The binder covers a patch on the H15 domain of early embryonic histone H1 from the sea urchin Strongylocentrotus purpuratus. Most of this surface is helical, with a leucine and a phenylalanine lying among arginines, lysines and glutamines. The first few residues of the domain complete the site.

The target sequence is: AHPPAAEMVATAITELKDRNGSSLQAIKKYIATNFDVQMDRQLLFIKRALKSGVEKGKLVQTKGKGASGSFKVNV

The starting design is a helical minibinder of 92 residues: MTRKETLDEFFREGEELRNAISDAEQEAKARGGGPRTQAYLRELERMYQEATRLWLQQEDAEDAGASVEVLEELLRQLRELRDRFRAAKAAN

The binder meets the target with its first two helices. Each round makes one or two changes to the best design so far, called the template. All structures and effects on binding described here are computed, and none is a laboratory measurement.

## Round 1: Ser22 and Asp23

What happens with threonine in place of Ser22 and tyrosine in place of Asp23, on the binder's first helix? Predicted affinity rises, and this design becomes the template.

Threonine keeps serine's hydrogen bond to the target's Arg41 while adding a methyl group. Asp23 has no steady partner, whereas the larger tyrosine just reaches the target's Ala1. A little extra buried surface may help, but neither change can be credited alone.

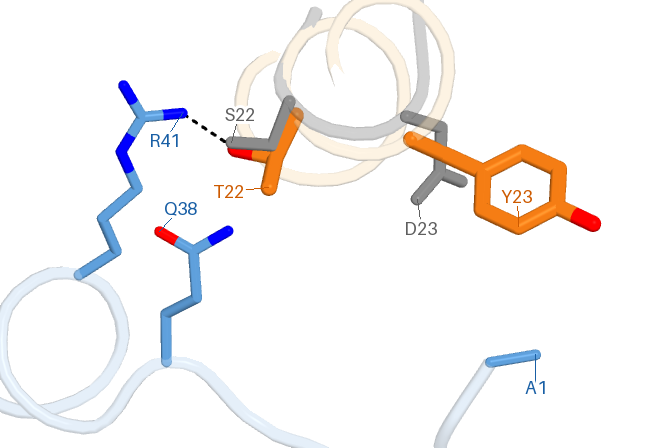
Thr22 and Tyr23 near target Ala1, Gln38 and Arg41, with old side chains gray, new ones orange and target residues blue. Here and below, any dashes link polar atoms that lie close in one sampled model; a bond that most other predictions lack is treated as absent in the text.

## Round 2: Lys4 and Tyr48

How does the binder fare with glutamine in place of Lys4 and phenylalanine in place of Tyr48? Its predicted affinity increases, and both changes are carried forward.

Lys4, on the first helix, sits near the target's Lys56, so a neutral glutamine that only grazes that lysine plausibly relieves repulsion. On the second helix, position 48 rests against the target's Arg41 with or without its hydroxyl. The binder's Glu15 also picks up contact with target Pro4. This round does not separate the two changes.

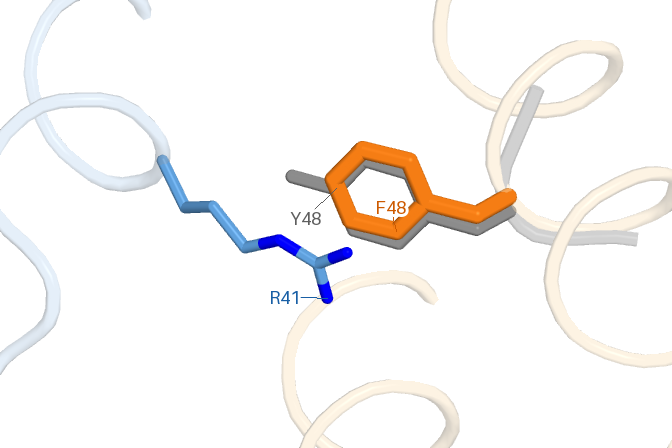
Phenylalanine in place of Tyr48, beside target Arg41.

## Round 3: Phe48

What does glutamate in place of the binder's Phe48 do? Predicted affinity is about the same, so the template keeps phenylalanine.

Glutamate still lies against the target's Arg41 and adds a salt bridge to it, while binder Gln26 gains a hydrogen bond to target Gln38. The cost of drawing charged groups out of water may cancel what the new pairing offers.

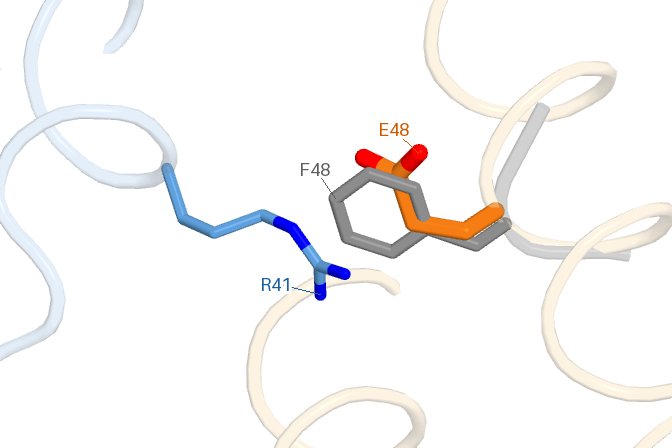
Glutamate in place of Phe48, next to target Arg41.

## Round 4: Tyr23 and Trp55

What if the binder has isoleucine in place of Tyr23 and valine in place of Trp55? Predicted affinity falls sharply, and neither change is kept.

Trp55, on the second helix, spans the target's Leu44, Phe45 and Arg48, but the much smaller valine reaches only the first two. Isoleucine gives up the hydrogen bond that Tyr23 makes to target His2 in this template. Other polar contacts shift, and binder Glu62 loses its salt bridge to target Lys51. Poorer coverage of the hydrophobic patch is a likely cause, though both changes may contribute.

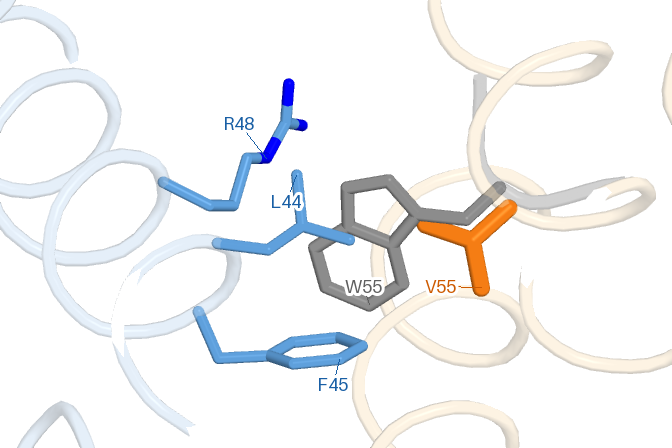
Valine in place of Trp55, with target Leu44, Phe45 and Arg48.

## Round 5: Thr37

Does isoleucine in place of Thr37, on the binder's second helix, make a difference? Predicted affinity holds steady, and the template stays.

Neither side chain has lasting contact with the target. Elsewhere, binder Tyr23 settles against target His2, and the bridge from binder Glu62 to target Lys51 disappears, which suggests that this one bridge is dispensable.

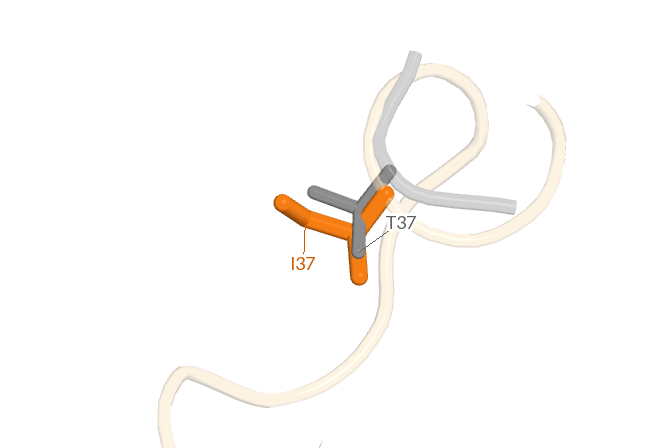
Isoleucine in place of Thr37, with no target residue close enough to draw.

## Round 6: Thr52

What comes of valine in place of Thr52, further along the same helix? The change is predicted to destabilize the complex greatly and is dropped.

Valine has nearly the shape of threonine, with a methyl where the hydroxyl was. Thr52 only brushes the target's Leu44, valine makes no steady contact, and binder Glu15 parts from target Pro4. These small losses do not explain so large an effect. The hydroxyl may support the binder's local structure, but that is a guess.

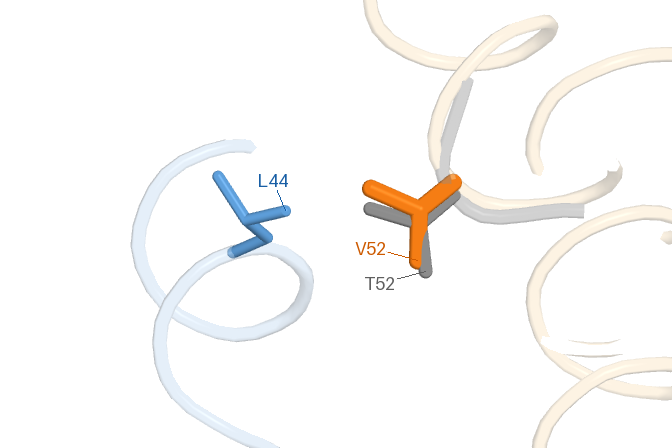
Valine in place of Thr52, near target Leu44.

## Round 7: Glu15 and Trp55

How does the binder respond to phenylalanine in place of Glu15 and tyrosine in place of Trp55? Predicted affinity decreases steeply, leaving the template as it is.

In the template, Glu15 on the first helix touches the target's Pro4 and Phe45 and accepts a hydrogen bond from the backbone of its Ala5. A phenylalanine side chain cannot make that bond, and tyrosine offers less surface than tryptophan. The variant cannot be placed reliably on the target, so there are no new contacts to compare.

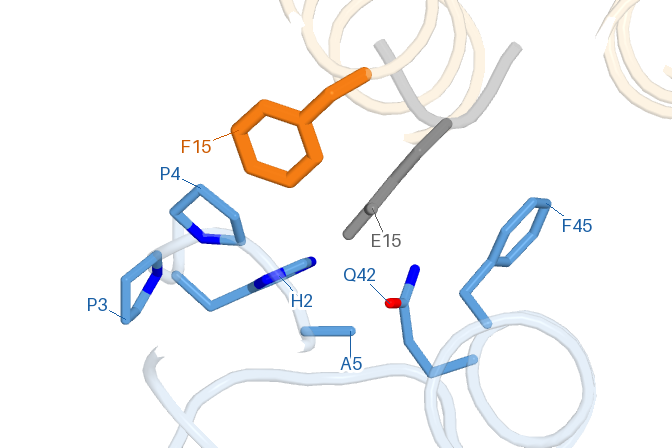
Phenylalanine in place of Glu15, with target residues including Pro4, Ala5, Gln42 and Phe45.

## Round 8: Arg18

What is the effect of methionine in place of Arg18, on the binder's first helix? It is predicted to stabilize the complex, and Met18 joins the template.

Both side chains lie against the target's Phe45, so the contact alone does not account for the gain. Methionine is flexible and nonpolar, a good partner for an aromatic ring. It probably helps by preserving the packing without bringing a positive charge to an already basic surface.

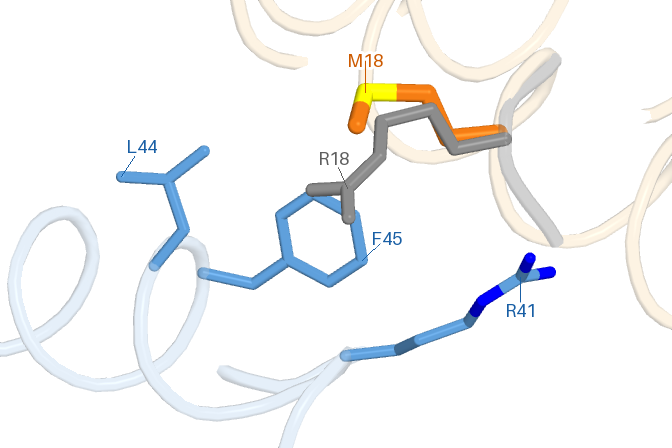
Methionine in place of Arg18, with target Arg41, Leu44 and Phe45.

## Round 9: Trp55 and Glu62

What about phenylalanine in place of Trp55 and aspartate in place of Glu62, both on the binder's second helix? Predicted affinity falls a long way, and the pair is discarded.

Phenylalanine retains all three of tryptophan's partners. Aspartate, one carbon shorter than glutamate, loses the salt bridges to the target's Arg48 and Lys51 yet stays near the like charge of target Glu55. New contacts from binder Gln58 and Glu59 to target Arg48 evidently do not compensate. The shorter acid is the likelier cause, although it is not tested alone.

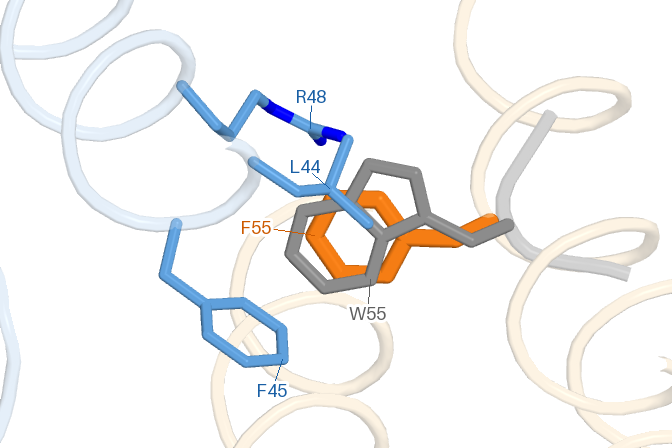
Phenylalanine in place of Trp55, facing target Leu44, Phe45 and Arg48.

## Round 10: Leu17 and Leu78

What follows from alanine in place of Leu17 and isoleucine in place of Leu78? Predicted affinity is essentially unchanged, and the template keeps both leucines.

These positions, on the binder's first and third helices, make no steady contact with the target before or after. The modelled fold apparently tolerates both nonpolar replacements.

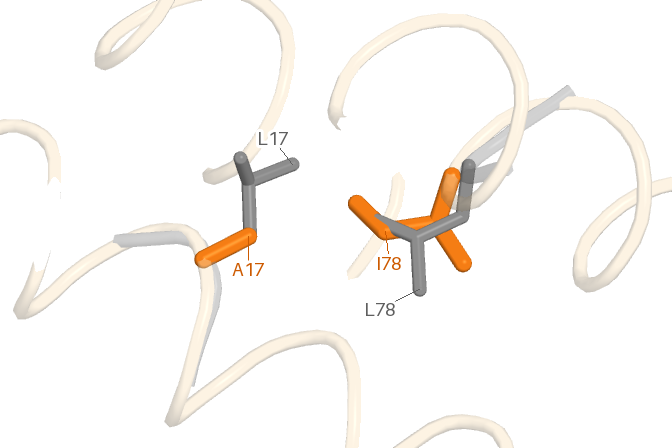
Alanine in place of Leu17 and isoleucine in place of Leu78, with no target residue near enough to show.

## Round 11: Thr22

How does aspartate in place of the binder's Thr22 perform? Predicted affinity decreases slightly, so threonine stays.

Threonine both touches and hydrogen bonds to the target's Arg41. Aspartate keeps the packing, forms a salt bridge with that arginine and hydrogen bonds to target Gln38, while binder Tyr23 slips off target Ala1. Aspartate is costly to strip of water and a poor helix former, which may outweigh its added interactions.

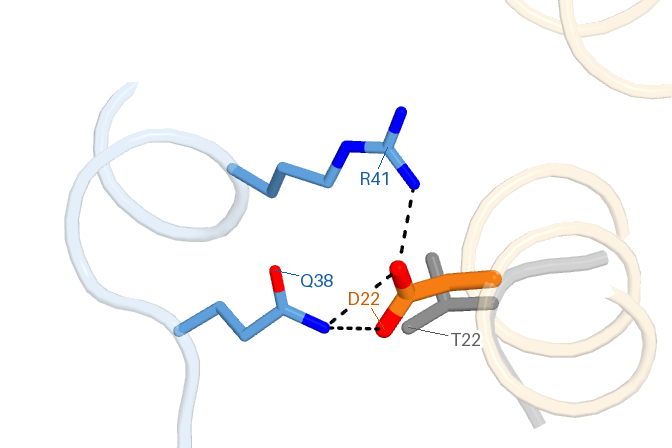
Aspartate in place of Thr22, with target Gln38 and Arg41.

## Round 12: Glu25 and Trp55

Where do tyrosine in place of Glu25 and valine in place of Trp55 leave the binder? Predicted affinity falls heavily, and the template is retained.

Glu25, on the first helix, forms a salt bridge with the target's Arg41, whereas tyrosine finds no steady partner. Valine again misses target Arg48, and binder Glu15 again takes over from Asn19 in hydrogen bonding to target Gln42. Two large losses with Val55 cast suspicion on it, though each involves a second change.

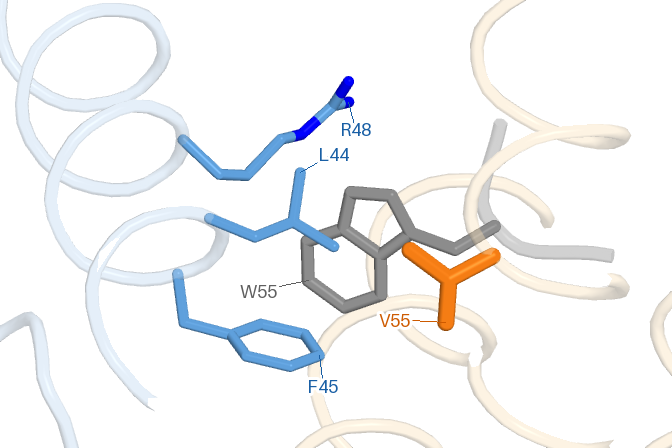
Valine in place of Trp55, opposite target Leu44, Phe45 and Arg48.

## Round 13: Glu25 and Thr52

What results from tryptophan in place of Glu25 and leucine in place of Thr52 in the binder? Together they are predicted to destabilize the complex, and neither is adopted.

Tryptophan forfeits the salt bridge to the target's Arg41 without gaining a stable contact. Leucine, like threonine, only skims target Leu44, and binder Tyr23 leaves target Ala1. The missing charge, the missing hydroxyl or both could be responsible.

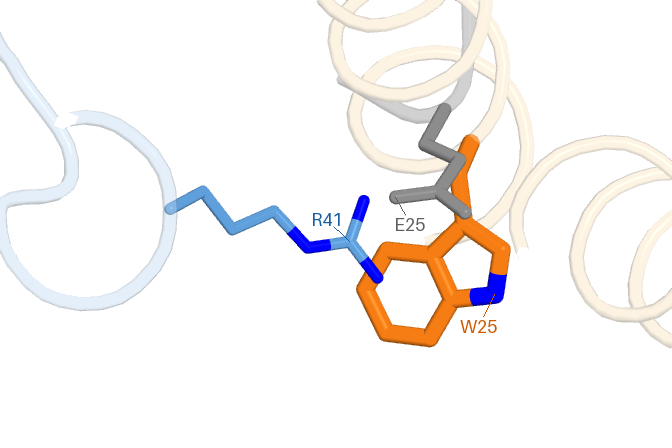
Tryptophan in place of Glu25, near target Arg41.

## Round 14: Trp55

What does tyrosine in place of the binder's Trp55 do alone? Predicted affinity stays level, and the template keeps tryptophan.

Tyrosine covers the target's Leu44 and Phe45 but not its Arg48, and binder Leu56 comes into contact with that leucine. Valine has the same two partners, so aromatic bulk seems to matter more than touching the arginine. The result also points to the loss of Glu15, alone or in combination, as the trouble in round 7.

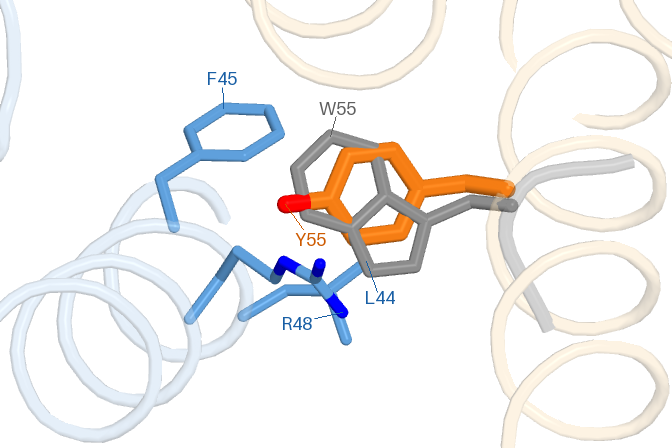
Tyrosine in place of Trp55, with target Leu44, Phe45 and Arg48.

## Round 15: Trp55 again

And what of phenylalanine in place of Trp55 by itself? Predicted affinity hardly moves, so the template stands.

The ring keeps contact with the target's Leu44, Phe45 and Arg48, and binder Glu59 gains a salt bridge to that arginine. Because phenylalanine is tolerated alone, the loss in round 9 appears to depend on Asp62.

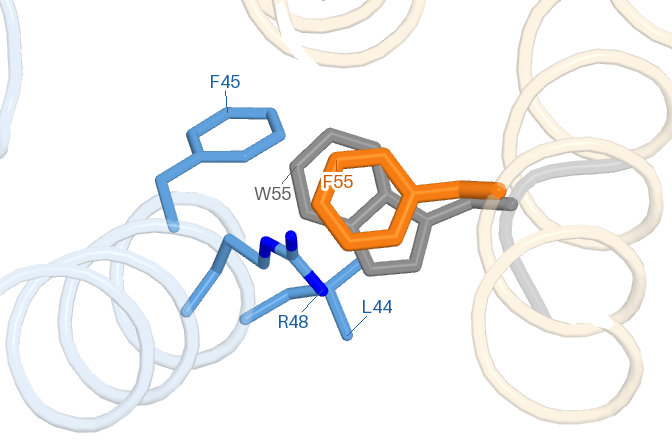
Phenylalanine in place of Trp55, beside target Leu44, Phe45 and Arg48.

## Round 16: Thr22 and Tyr23

What happens when serine in place of Thr22 and aspartate in place of Tyr23 restore two of the binder's starting residues? Predicted affinity is about the same, and the template keeps Thr22 and Tyr23.

Serine holds the hydrogen bond to the target's Arg41 but loses the packing, and aspartate gives up tyrosine's contacts with target Ala1 and His2. The contacts do not explain why this pair matters in round 1 but not here. Its value may depend on the rest of the sequence.

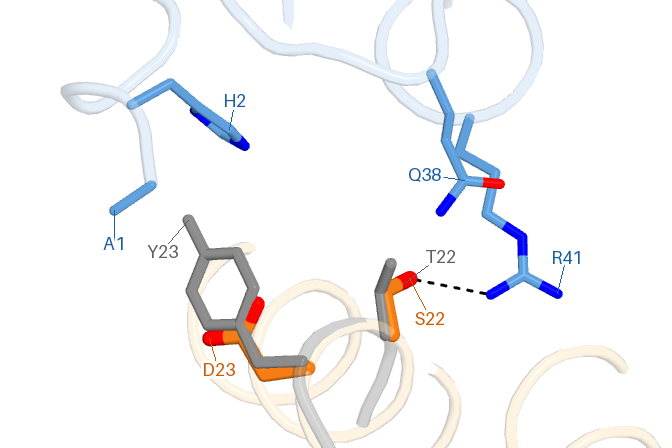
Serine in place of Thr22 and aspartate in place of Tyr23, with target Ala1, His2, Gln38 and Arg41.

## Round 17: Phe11 and Glu62

How does the binder do with tyrosine in place of both Phe11 and Glu62? Predicted affinity falls a little, and the changes are set aside.

Either ring at position 11, on the first helix, leans on the target's Arg48. Tyr62 loses the bridges to target Arg48 and Lys51, and binder Asp63 also lets go of that lysine, while binder Glu59 pairs with the arginine. The penalty may be milder than in round 9 partly because tyrosine leaves no unpaired acid beside target Glu55.

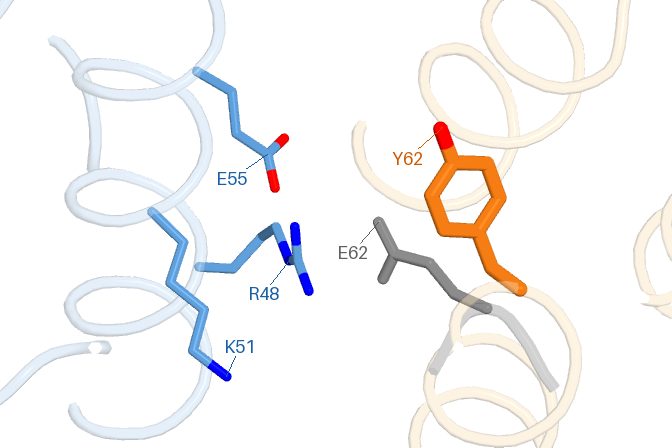
Tyrosine in place of Glu62, with target Arg48, Lys51 and Glu55.

## Round 18: Gln26 and Phe48

What do serine in place of Gln26 and tyrosine in place of Phe48 bring to the binder? Predicted affinity shows no real shift, and the template is unchanged.

Position 26, on the first helix, makes only glancing contact with the target's Gln38 either way, and both rings rest on target Arg41. This hints that Gln4 contributes more than Phe48 in round 2, though no variant isolates it.

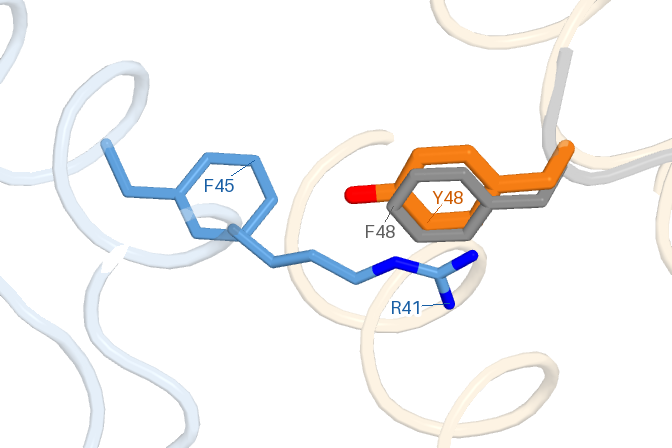
Tyrosine in place of Phe48, with target Arg41 and Phe45.

## What this target wants

The best design comes from round 8, and its predicted affinity is far above that of the start. It carries Gln4, Met18, Thr22, Tyr23 and Phe48.

Its sequence is: MTRQETLDEFFREGEELMNAITYAEQEAKARGGGPRTQAYLRELERMFQEATRLWLQQEDAEDAGASVEVLEELLRQLRELRDRFRAAKAAN

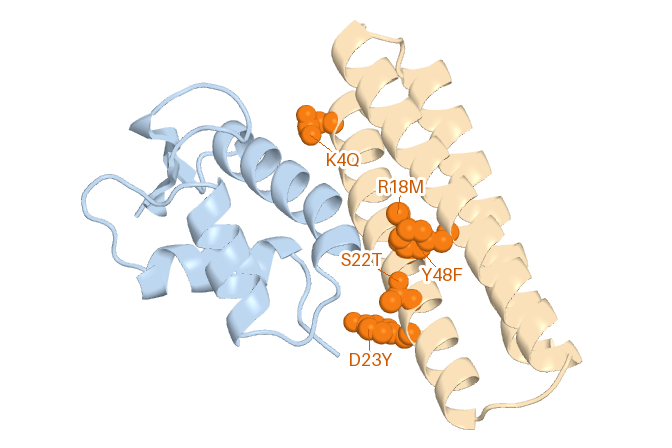
The whole final complex, with the target pale blue, the binder pale orange and side chains that differ from the start as orange spheres.

The predictions favor nonpolar cover over the target's Leu44 and Phe45: an aromatic ring at binder position 55, where tryptophan, phenylalanine and tyrosine all serve, and methionine over arginine at 18. Around this center they favor acids that reach their partners. Binder Glu15 meets the backbone of target Ala5, Glu25 pairs with target Arg41, and Glu62 bridges target Arg48 and Lys51, although the evidence for each comes from paired changes. Binder Asp8 and Asp63 add salt bridges but are never varied, and Phe11 supplies a ring against target Arg48.

The predictions also favor threonine at binder position 52, a small hydroxyl side chain at 22 and possibly a neutral residue at 4, while 23 and 48 are more permissive. They argue against valine at 52 or 55, aspartate at 62, and trading the interface glutamates for aromatic rings. An extra salt bridge to the target's Arg41 brings no predicted gain at either position tried.